User: The target is an HMA domain-containing protein from Ricinus communis: MDKVTLHIDGMACGGCAATVQKVLSGIEGVADAQVSHQTASAEITYDASKVQPATLASAVTQAGYPAK

The starting binder is a nanobody: EVQLVESGGGLVQPGGSLRLSCAASDYSFDDYAYGWYRQAPGKGREFVAAIISGDFTFYADSVKGRFTISRDNSKNTVYLQMNSLRAEDTAVYYCAAKSLLNPSLRYWGQGTQVTVSS

Here is the predicted structure of the unmutated complex.
């Protein structure tokens, strides 16, 4: 399992972080996602053969939270 | 246990359309994230689109604007409407479900072939 940290803009509160966590956790290949609005980041544990970090960042961005 | 049954694949000309269906057997439909993934010959499995609880949808950049994921909770079915199909969309398309309550619970369909060729 690989790890990646995404920087995520626009998370104003814990509710926004919970939404981002649901988005990331719903993607196949993601084993764990720990999202913090306080650090504006998510630490994601994933299977690189199933999903790539660019897909994870795109998903969060499409949910309304620009990510890179 | 969730069973996923895909249908709607086939042969289509470039520029054509197909609608894939994924029927789910579980009555707890809203507790899952559903997605479509595809695998072309000799390539790895690629994310296509997902729909998450609360009707959040997102798409791979390569299909955005051409594909639409949706669901009908009364039929426990997820759809992928594929428009403006291109040769590079040729792949086996898989429906997947992942529990939002227990992310280790995940299920795959057997896949449906989509071929875009003149």
């Amino acid at each position: 399992m690989d790890k990646v940290t995404l920087h995520i803009d626009g998370m104003a509160c814990g509710g926004c972080a919970a939404t981002v966590q649901k988005v990331l956790s719903g993607i196949e290949g993601v084993a764990d996602a720990q999202v913090s609005h306080q650090t504006a980041s998510a630490e994601i544990t994933y299977d690189a053969s199933k999903v790539q970090p660019a897909t994870l960042a795109s998903a969060v961005t499409q949910a309304g939270y620009p990510a890179k | 246990e969730v069973q996923l049954v895909e249908s709607g694949g086939g042969l289509v000309q470039p520029g054509g359309s197909l609608r894939l269906s994924c029927a789910a057997s579980d009555y707890s439909f809203d507790d899952y994230a559903y997605g479509w993934y595809r695998q072309a010959p000799g390539k790895g499995r690629e994310f296509v689109a997902a729909i998450i609880s609360g009707d959040f949808t997102f798409y791979a950049d390569s299909v955005k604007g051409r594909f639409t994921i949706s669901r009908d909770n009364s039929k426990n079915t997820v759809y992928l409407q594929m428009n403006s199909l291109r040769a590079e969309d040729t792949a086996v398309y898989y429906c997947a479900a992942k529990s939002l309550l227990n992310p280790s619970l995940r299920y795959w369909g057997q896949g449906t072939q989509v071929t875009v060729s003149s």

Which part of the target is in play?

Reply: The site spans helical residues T19, Q21, K22, V23, S25 and G26, the loop from I27 to V30, strand residues A31 and D32, and helical A59, Q62 and A63. Numbering is sequential along each chain, with no antibody scheme. All structures and effects on binding described here are computed, not measured in a laboratory. The starting nanobody has no reliable placement on the target.

User: Might the F58L variant be expected to bind more poorly?

Reply: No; predicted binding is similar, so the starting design remains the current lead. The smaller leucine in CDR2 rests against target I27, A59 and Q62, but there is no dependable starting pose to compare those contacts with.

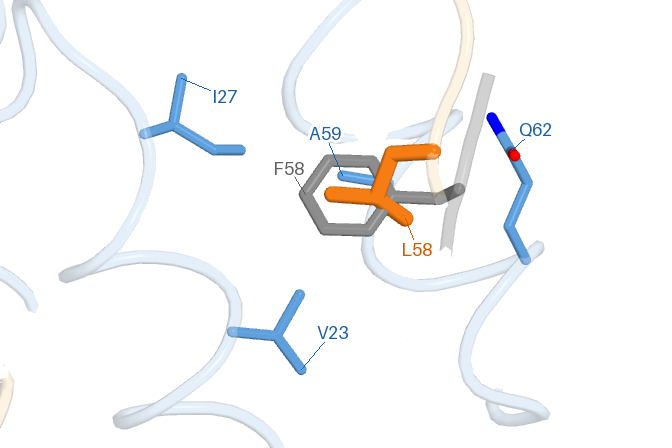
F58L beside target V23, I27, A59 and Q62, with the old side chain gray, the new one orange and target residues blue. Each close-up shows one of several predicted models, with close polar atoms joined by dashes; a bond that most other predictions lack is treated as absent in the text.

User: Is I52L+F58L+K98R predicted to strengthen or weaken binding?

Reply: It is predicted to weaken it, and is dropped. It reshapes two hydrophobic CDR2 side chains and puts a bulkier positive group in CDR3. Neither design docks convincingly, so contacts cannot explain the decline.

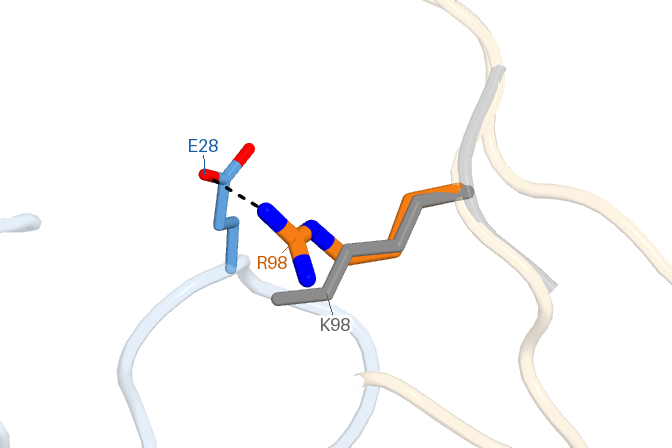
K98R near target E28, with the old binder laid onto the new pose.

User: Characterise the effect of A50M+I52V+S104R.

Reply: Favourable: predicted binding improves, and this becomes the current lead. A defined pose emerges. In CDR2, the long, flexible M50 reaches target V23, G26 and I27, a nonpolar patch suited to methionine, while V52 grazes target K22 and V23. In CDR3, R104 lies against target A31. The changes arrive together, so none takes the credit alone.

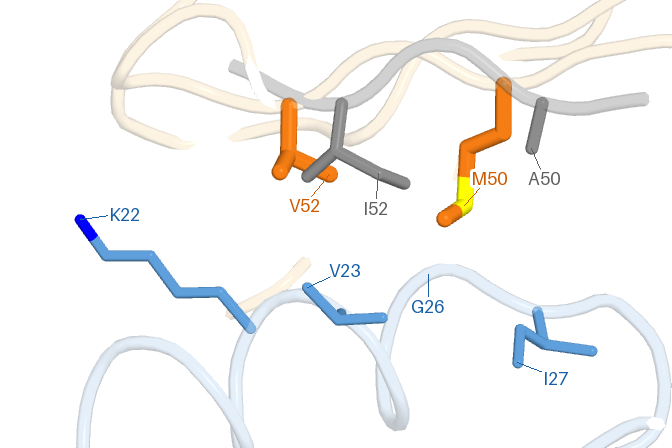
I52V and A50M with target K22, V23, G26 and I27.

User: Might S99D+R104S+R106Y be expected to bind more poorly?

Reply: No; it is expected to bind better, and takes over as the current lead. Binder R106 forms a salt bridge with target E28 but also sits near the positive target K50. Tyrosine hydrogen-bonds to E28 without carrying a charge, which may relieve repulsion. Binder position 104 returns to serine and only brushes target A31, while position 99 has no lasting contact either way.

Elsewhere, binder D30 gains a salt bridge with target K22, and the framework engages target E28 through a hydrogen bond from Y37 and packing from F47. Binder M50 loses its close fit against target V23 and G26, and binder S53 its hydrogen bond to K22. The benefit may come from this wider rearrangement.

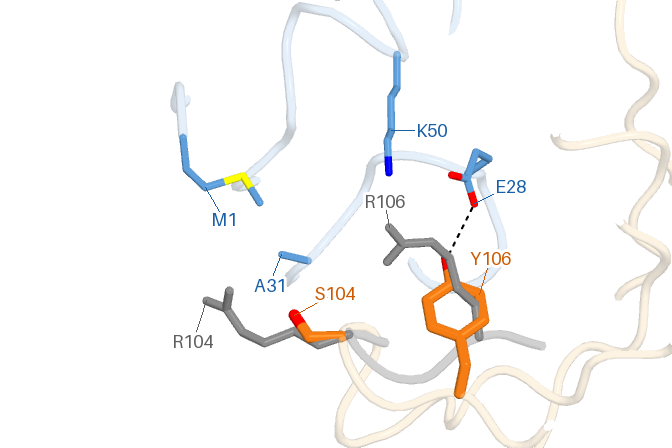
R106Y and R104S with target M1, E28, A31 and K50.

User: Is M50A+S53I+L105Y predicted to strengthen or weaken binding?

Reply: It is predicted to weaken it, so the lead stands. Binder position 50 only skims target G26 as either residue, and position 105 makes no stable contact. I53 fits against target K22 more closely than serine does. However, binder D30 trades its salt bridge with K22 for a backbone hydrogen bond, V52 loses its packing against that lysine, and L100 loses its backbone hydrogen bond to target Q21. Those losses plausibly outweigh the gain.

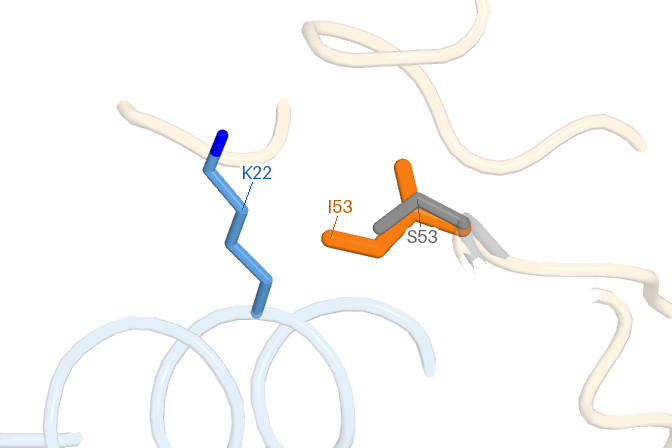
S53I beside target K22.

User: Characterise the effect of Y34I.

Reply: Unfavourable: predicted binding suffers, and Y34 stays. Neither side chain at this CDR1 position holds a contact with the target, yet the salt bridge from binder D30 to target K22 disappears. The aromatic ring may support the binding loops in a way that the smaller, branched isoleucine cannot.

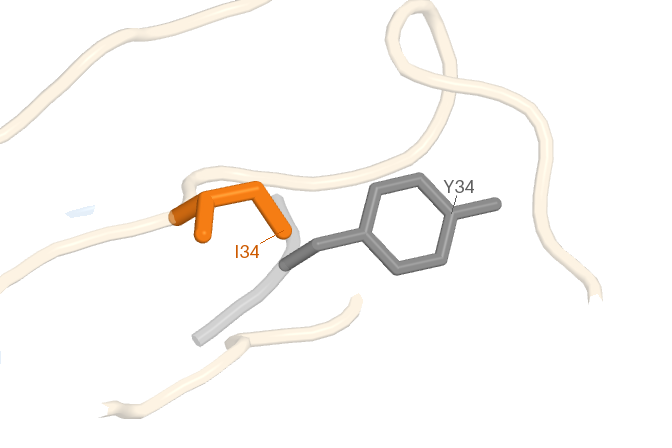
Y34I, with no target residue close enough to be drawn.

User: Might S53L be expected to bind more poorly?

Reply: No; it is predicted to bind far better, and becomes the current lead. Serine at this CDR2 position only grazes target K22, whereas leucine nestles against it. Lysine has a long hydrocarbon stem beneath its charged tip, so leucine probably covers the stem while binder D30 pairs with the charge.

The gain belongs to this single change, and comes despite binder V52 losing its packing against K22 and binder K98 losing a hydrogen bond to the backbone of target I27. The earlier isoleucine also reaches K22, but with a different shape, other changes alongside and no salt bridge, so a hydrophobic contact alone is no guarantee.

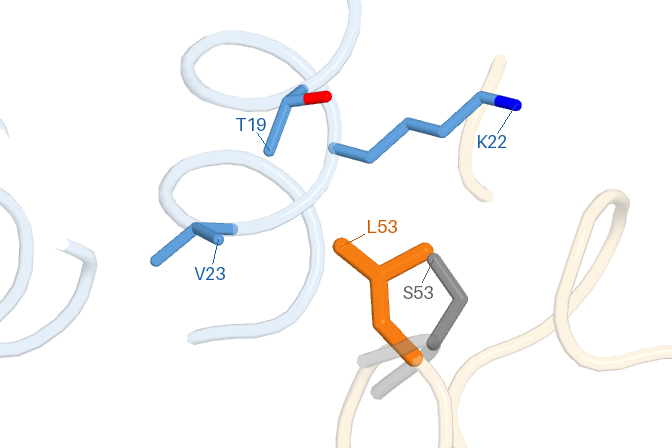
S53L with target T19, K22 and V23.

User: Is D30L+P103L+S104T predicted to strengthen or weaken binding?

Reply: It is predicted to weaken it greatly, and is discarded. In the lead, binder D30 pairs with target K22, P103 sits against target S25, A31 and D32, and S104 lightly touches A31. The variant has no reliable pose. Losing the negative charge or the proline that stiffens CDR3 could each contribute.

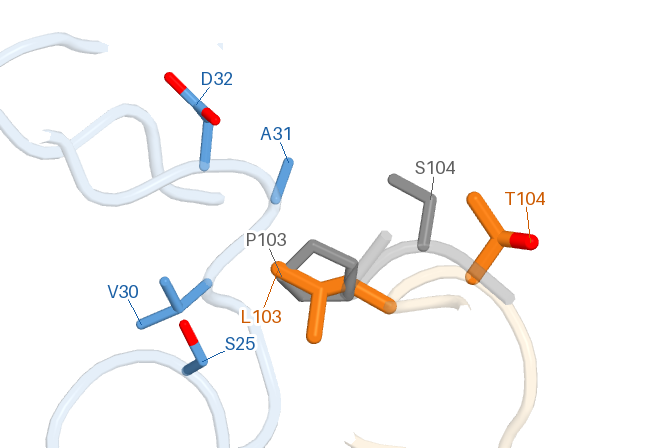
P103L and S104T with target S25, V30, A31 and D32.

User: Characterise the effect of D30P+F58W+P103I.

Reply: Strongly unfavourable: predicted binding falls sharply, and the lead is kept. The variant cannot be placed with confidence. It gives up the D30 salt bridge and the P103 ring, and tryptophan may be too large where binder F58 meets target I27 and A59. Their separate effects are unresolved.

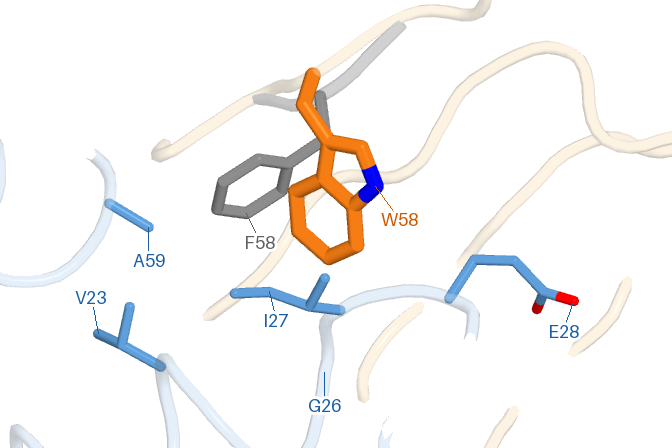
F58W with target V23, G26, I27, E28 and A59, the variant laid onto the earlier design's pose.

User: Might D30H+L53D+L100M be expected to bind more poorly?

Reply: Yes, far poorer binding is expected, and nothing carries forward. All three original binder residues meet target K22: D30 through charge, L53 and L100 through packing. L100, in CDR3, also lies against target S25 and makes backbone hydrogen bonds with target Q21 and S25. No trustworthy pose remains, suggesting that an acid at position 53 cannot make up for disturbing this arrangement around the lysine.

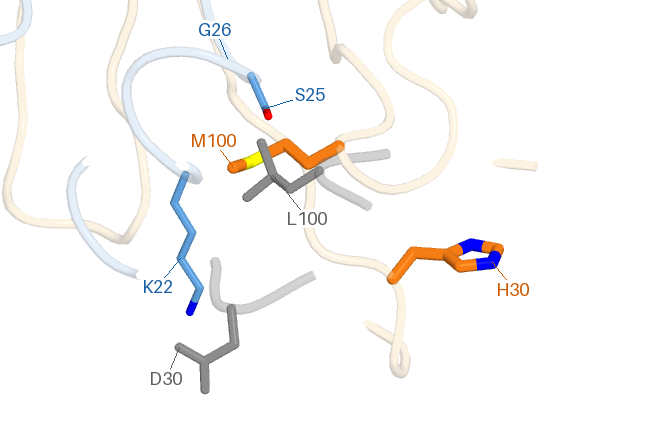
L100M and D30H with target K22, S25 and G26.

User: Is K98H predicted to strengthen or weaken binding?

Reply: It is predicted to weaken it severely, so lysine stays. Binder K98, in CDR3, hydrogen-bonds to the backbone of target S25 and V30 and lies across target G26. With histidine the pose becomes uncertain. A short, mostly neutral ring probably cannot reach and satisfy backbone carbonyls as lysine's flexible, charged arm does.

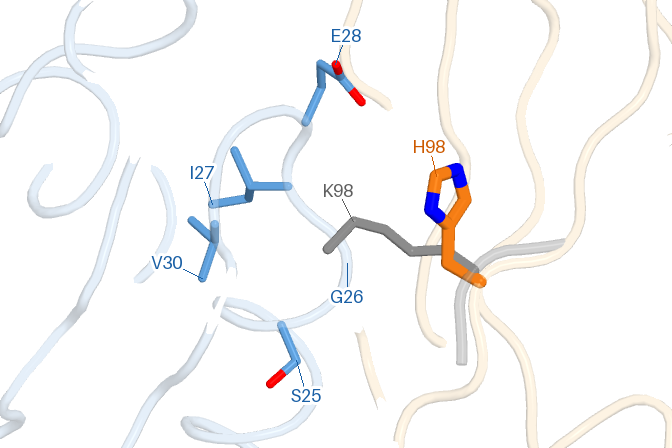
K98H with target S25, G26, I27, E28 and V30, the variant laid onto the earlier design's pose.

User: Characterise the effect of Y34I now that the lead carries L53.

Reply: Unfavourable: predicted binding suffers again, and the change is rejected. Binder position 34 still has no persistent target contact. V52 regains its packing against target K22, and K98 its hydrogen bond to the backbone of target I27, but D30 exchanges its salt bridge with K22 for a backbone hydrogen bond. Losing that bridge in both backgrounds supports an indirect role for Y34.

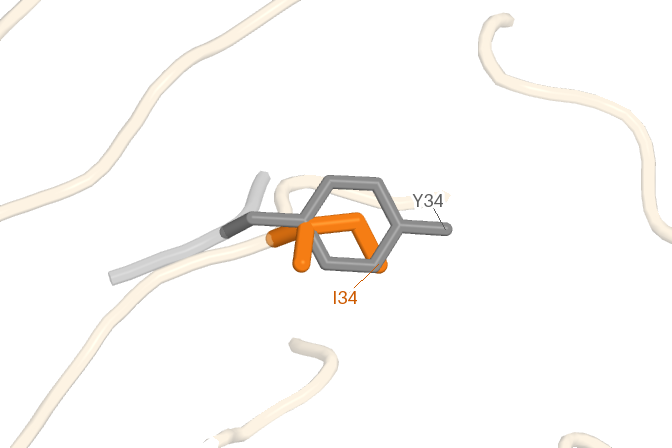
Y34I, with no target residue near enough to appear.

User: Might K98Y be expected to bind more poorly?

Reply: Yes, much poorer binding is expected, and the lead holds. The variant finds no convincing pose. Tyrosine has length and can donate a hydrogen bond, but its bulky, neutral ring seems a poor substitute for lysine's amino group at the backbone of target S25 and V30.

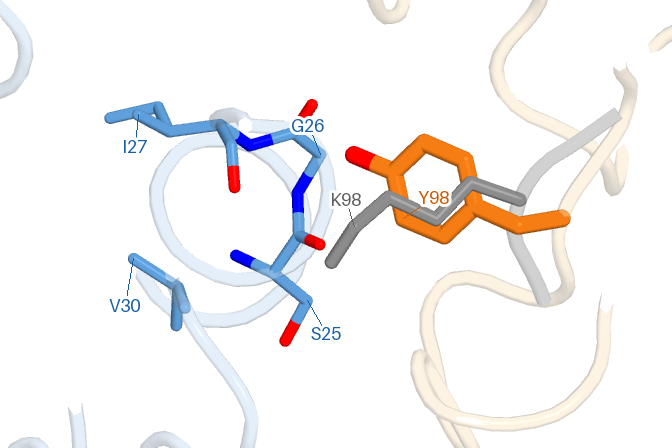
K98Y with target S25, G26, I27 and V30, the variant laid onto the earlier design's pose.

User: Is K98H+P103L+Y106K predicted to strengthen or weaken binding?

Reply: It is predicted to weaken it greatly, and is set aside. These CDR3 changes remove the lysine that grips the target backbone, the proline against target S25, A31 and D32, and the tyrosine bonded to target E28. No dependable pose results. K98H alone already causes a large predicted loss, so little can be inferred about the other two.

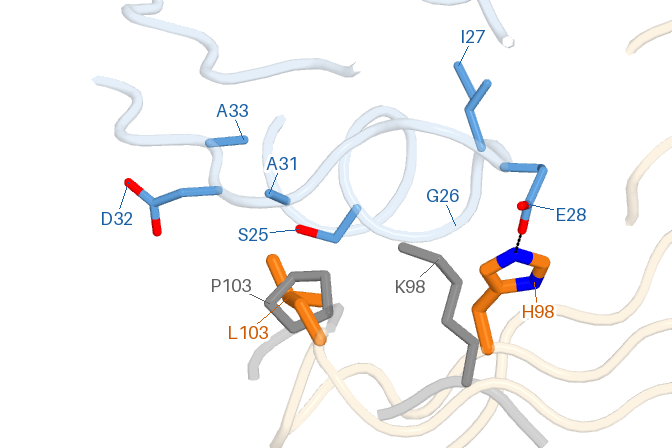
K98H and P103L with target S25, G26, I27, E28, A31, D32 and A33.

User: Characterise the effect of D30F+L53Y+Y106Q.

Reply: Strongly unfavourable: modelled binding is far worse, and the lead is unchanged. Binder F30 makes no sustained contact where aspartate has a salt bridge, although Y53 both leans on target K22 and hydrogen-bonds to it. Binder Q106 touches target E28 without tyrosine's hydrogen bond.

In the framework, Y37 shifts its hydrogen bond to the backbone of E28, F47 loses its packing there, and R45 gains a salt bridge to it. Binder M50 gains contact with target V23, while V52 loses its fit against target G26. The new contacts apparently do not repay the lost ones.

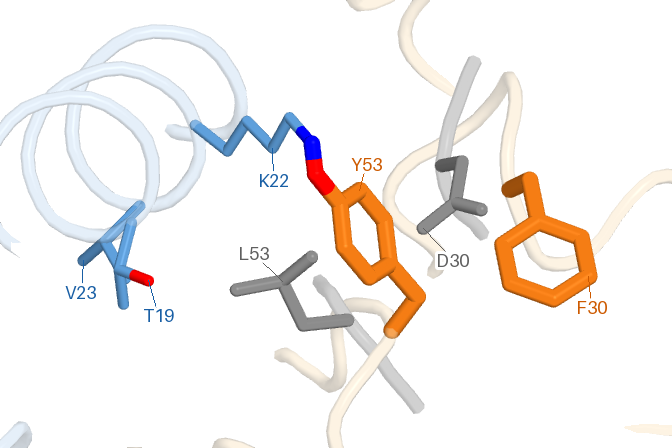
L53Y and D30F with target T19, K22 and V23.

User: Might K98D be expected to bind more poorly?

Reply: Yes, far poorer binding is expected, and lysine is retained. The variant has no settled pose. Aspartate is short and negative, cannot donate lysine's hydrogen bonds to target S25 and V30, and probably repels their backbone oxygens.

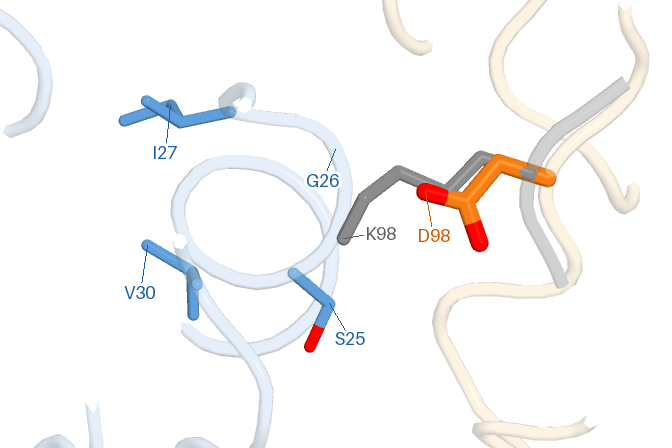
K98D with target S25, G26, I27 and V30, the variant laid onto the earlier design's pose.

User: Which design comes out best overall?

Reply: The one carrying A50M+I52V+S53L+S99D+R106Y: EVQLVESGGGLVQPGGSLRLSCAASDYSFDDYAYGWYRQAPGKGREFVAMIVLGDFTFYADSVKGRFTISRDNSKNTVYLQMNSLRAEDTAVYYCAAKDLLNPSLYYWGQGTQVTVSS

It is predicted to bind far better than the start, with moderate confidence in the modelled interface.

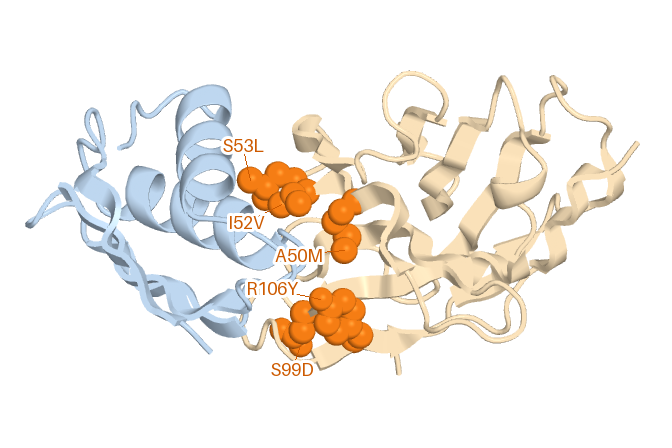
The whole final complex, with the target pale blue, the binder pale orange and side chains that differ from the start as orange spheres.

User: What does this target want from a binder?

Reply: The predictions favour surrounding target K22 with an acid at binder position 30 and leucines at 53 and 100. S53L is the clearest single gain, while the evidence for D30 and L100 comes from contacts and combined changes. They also favour lysine at binder position 98, donating hydrogen bonds to the backbone of target S25 and V30.

In the favoured pose, target E28 takes hydrogen bonds from binder Y37 and Y106, with F47 alongside. Nonpolar binder residues cover the rest: V52 at target G26, F56 at target V23 and A63, F58 at target I27 and A59, and P103 at target S25, A31 and D32.

The predictions argue against histidine, tyrosine or aspartate at binder position 98, and against isoleucine at 34, even though Y34 makes no steady contact itself. Every combination replacing D30 or P103 fares far worse, so both are best kept, though neither is tested alone.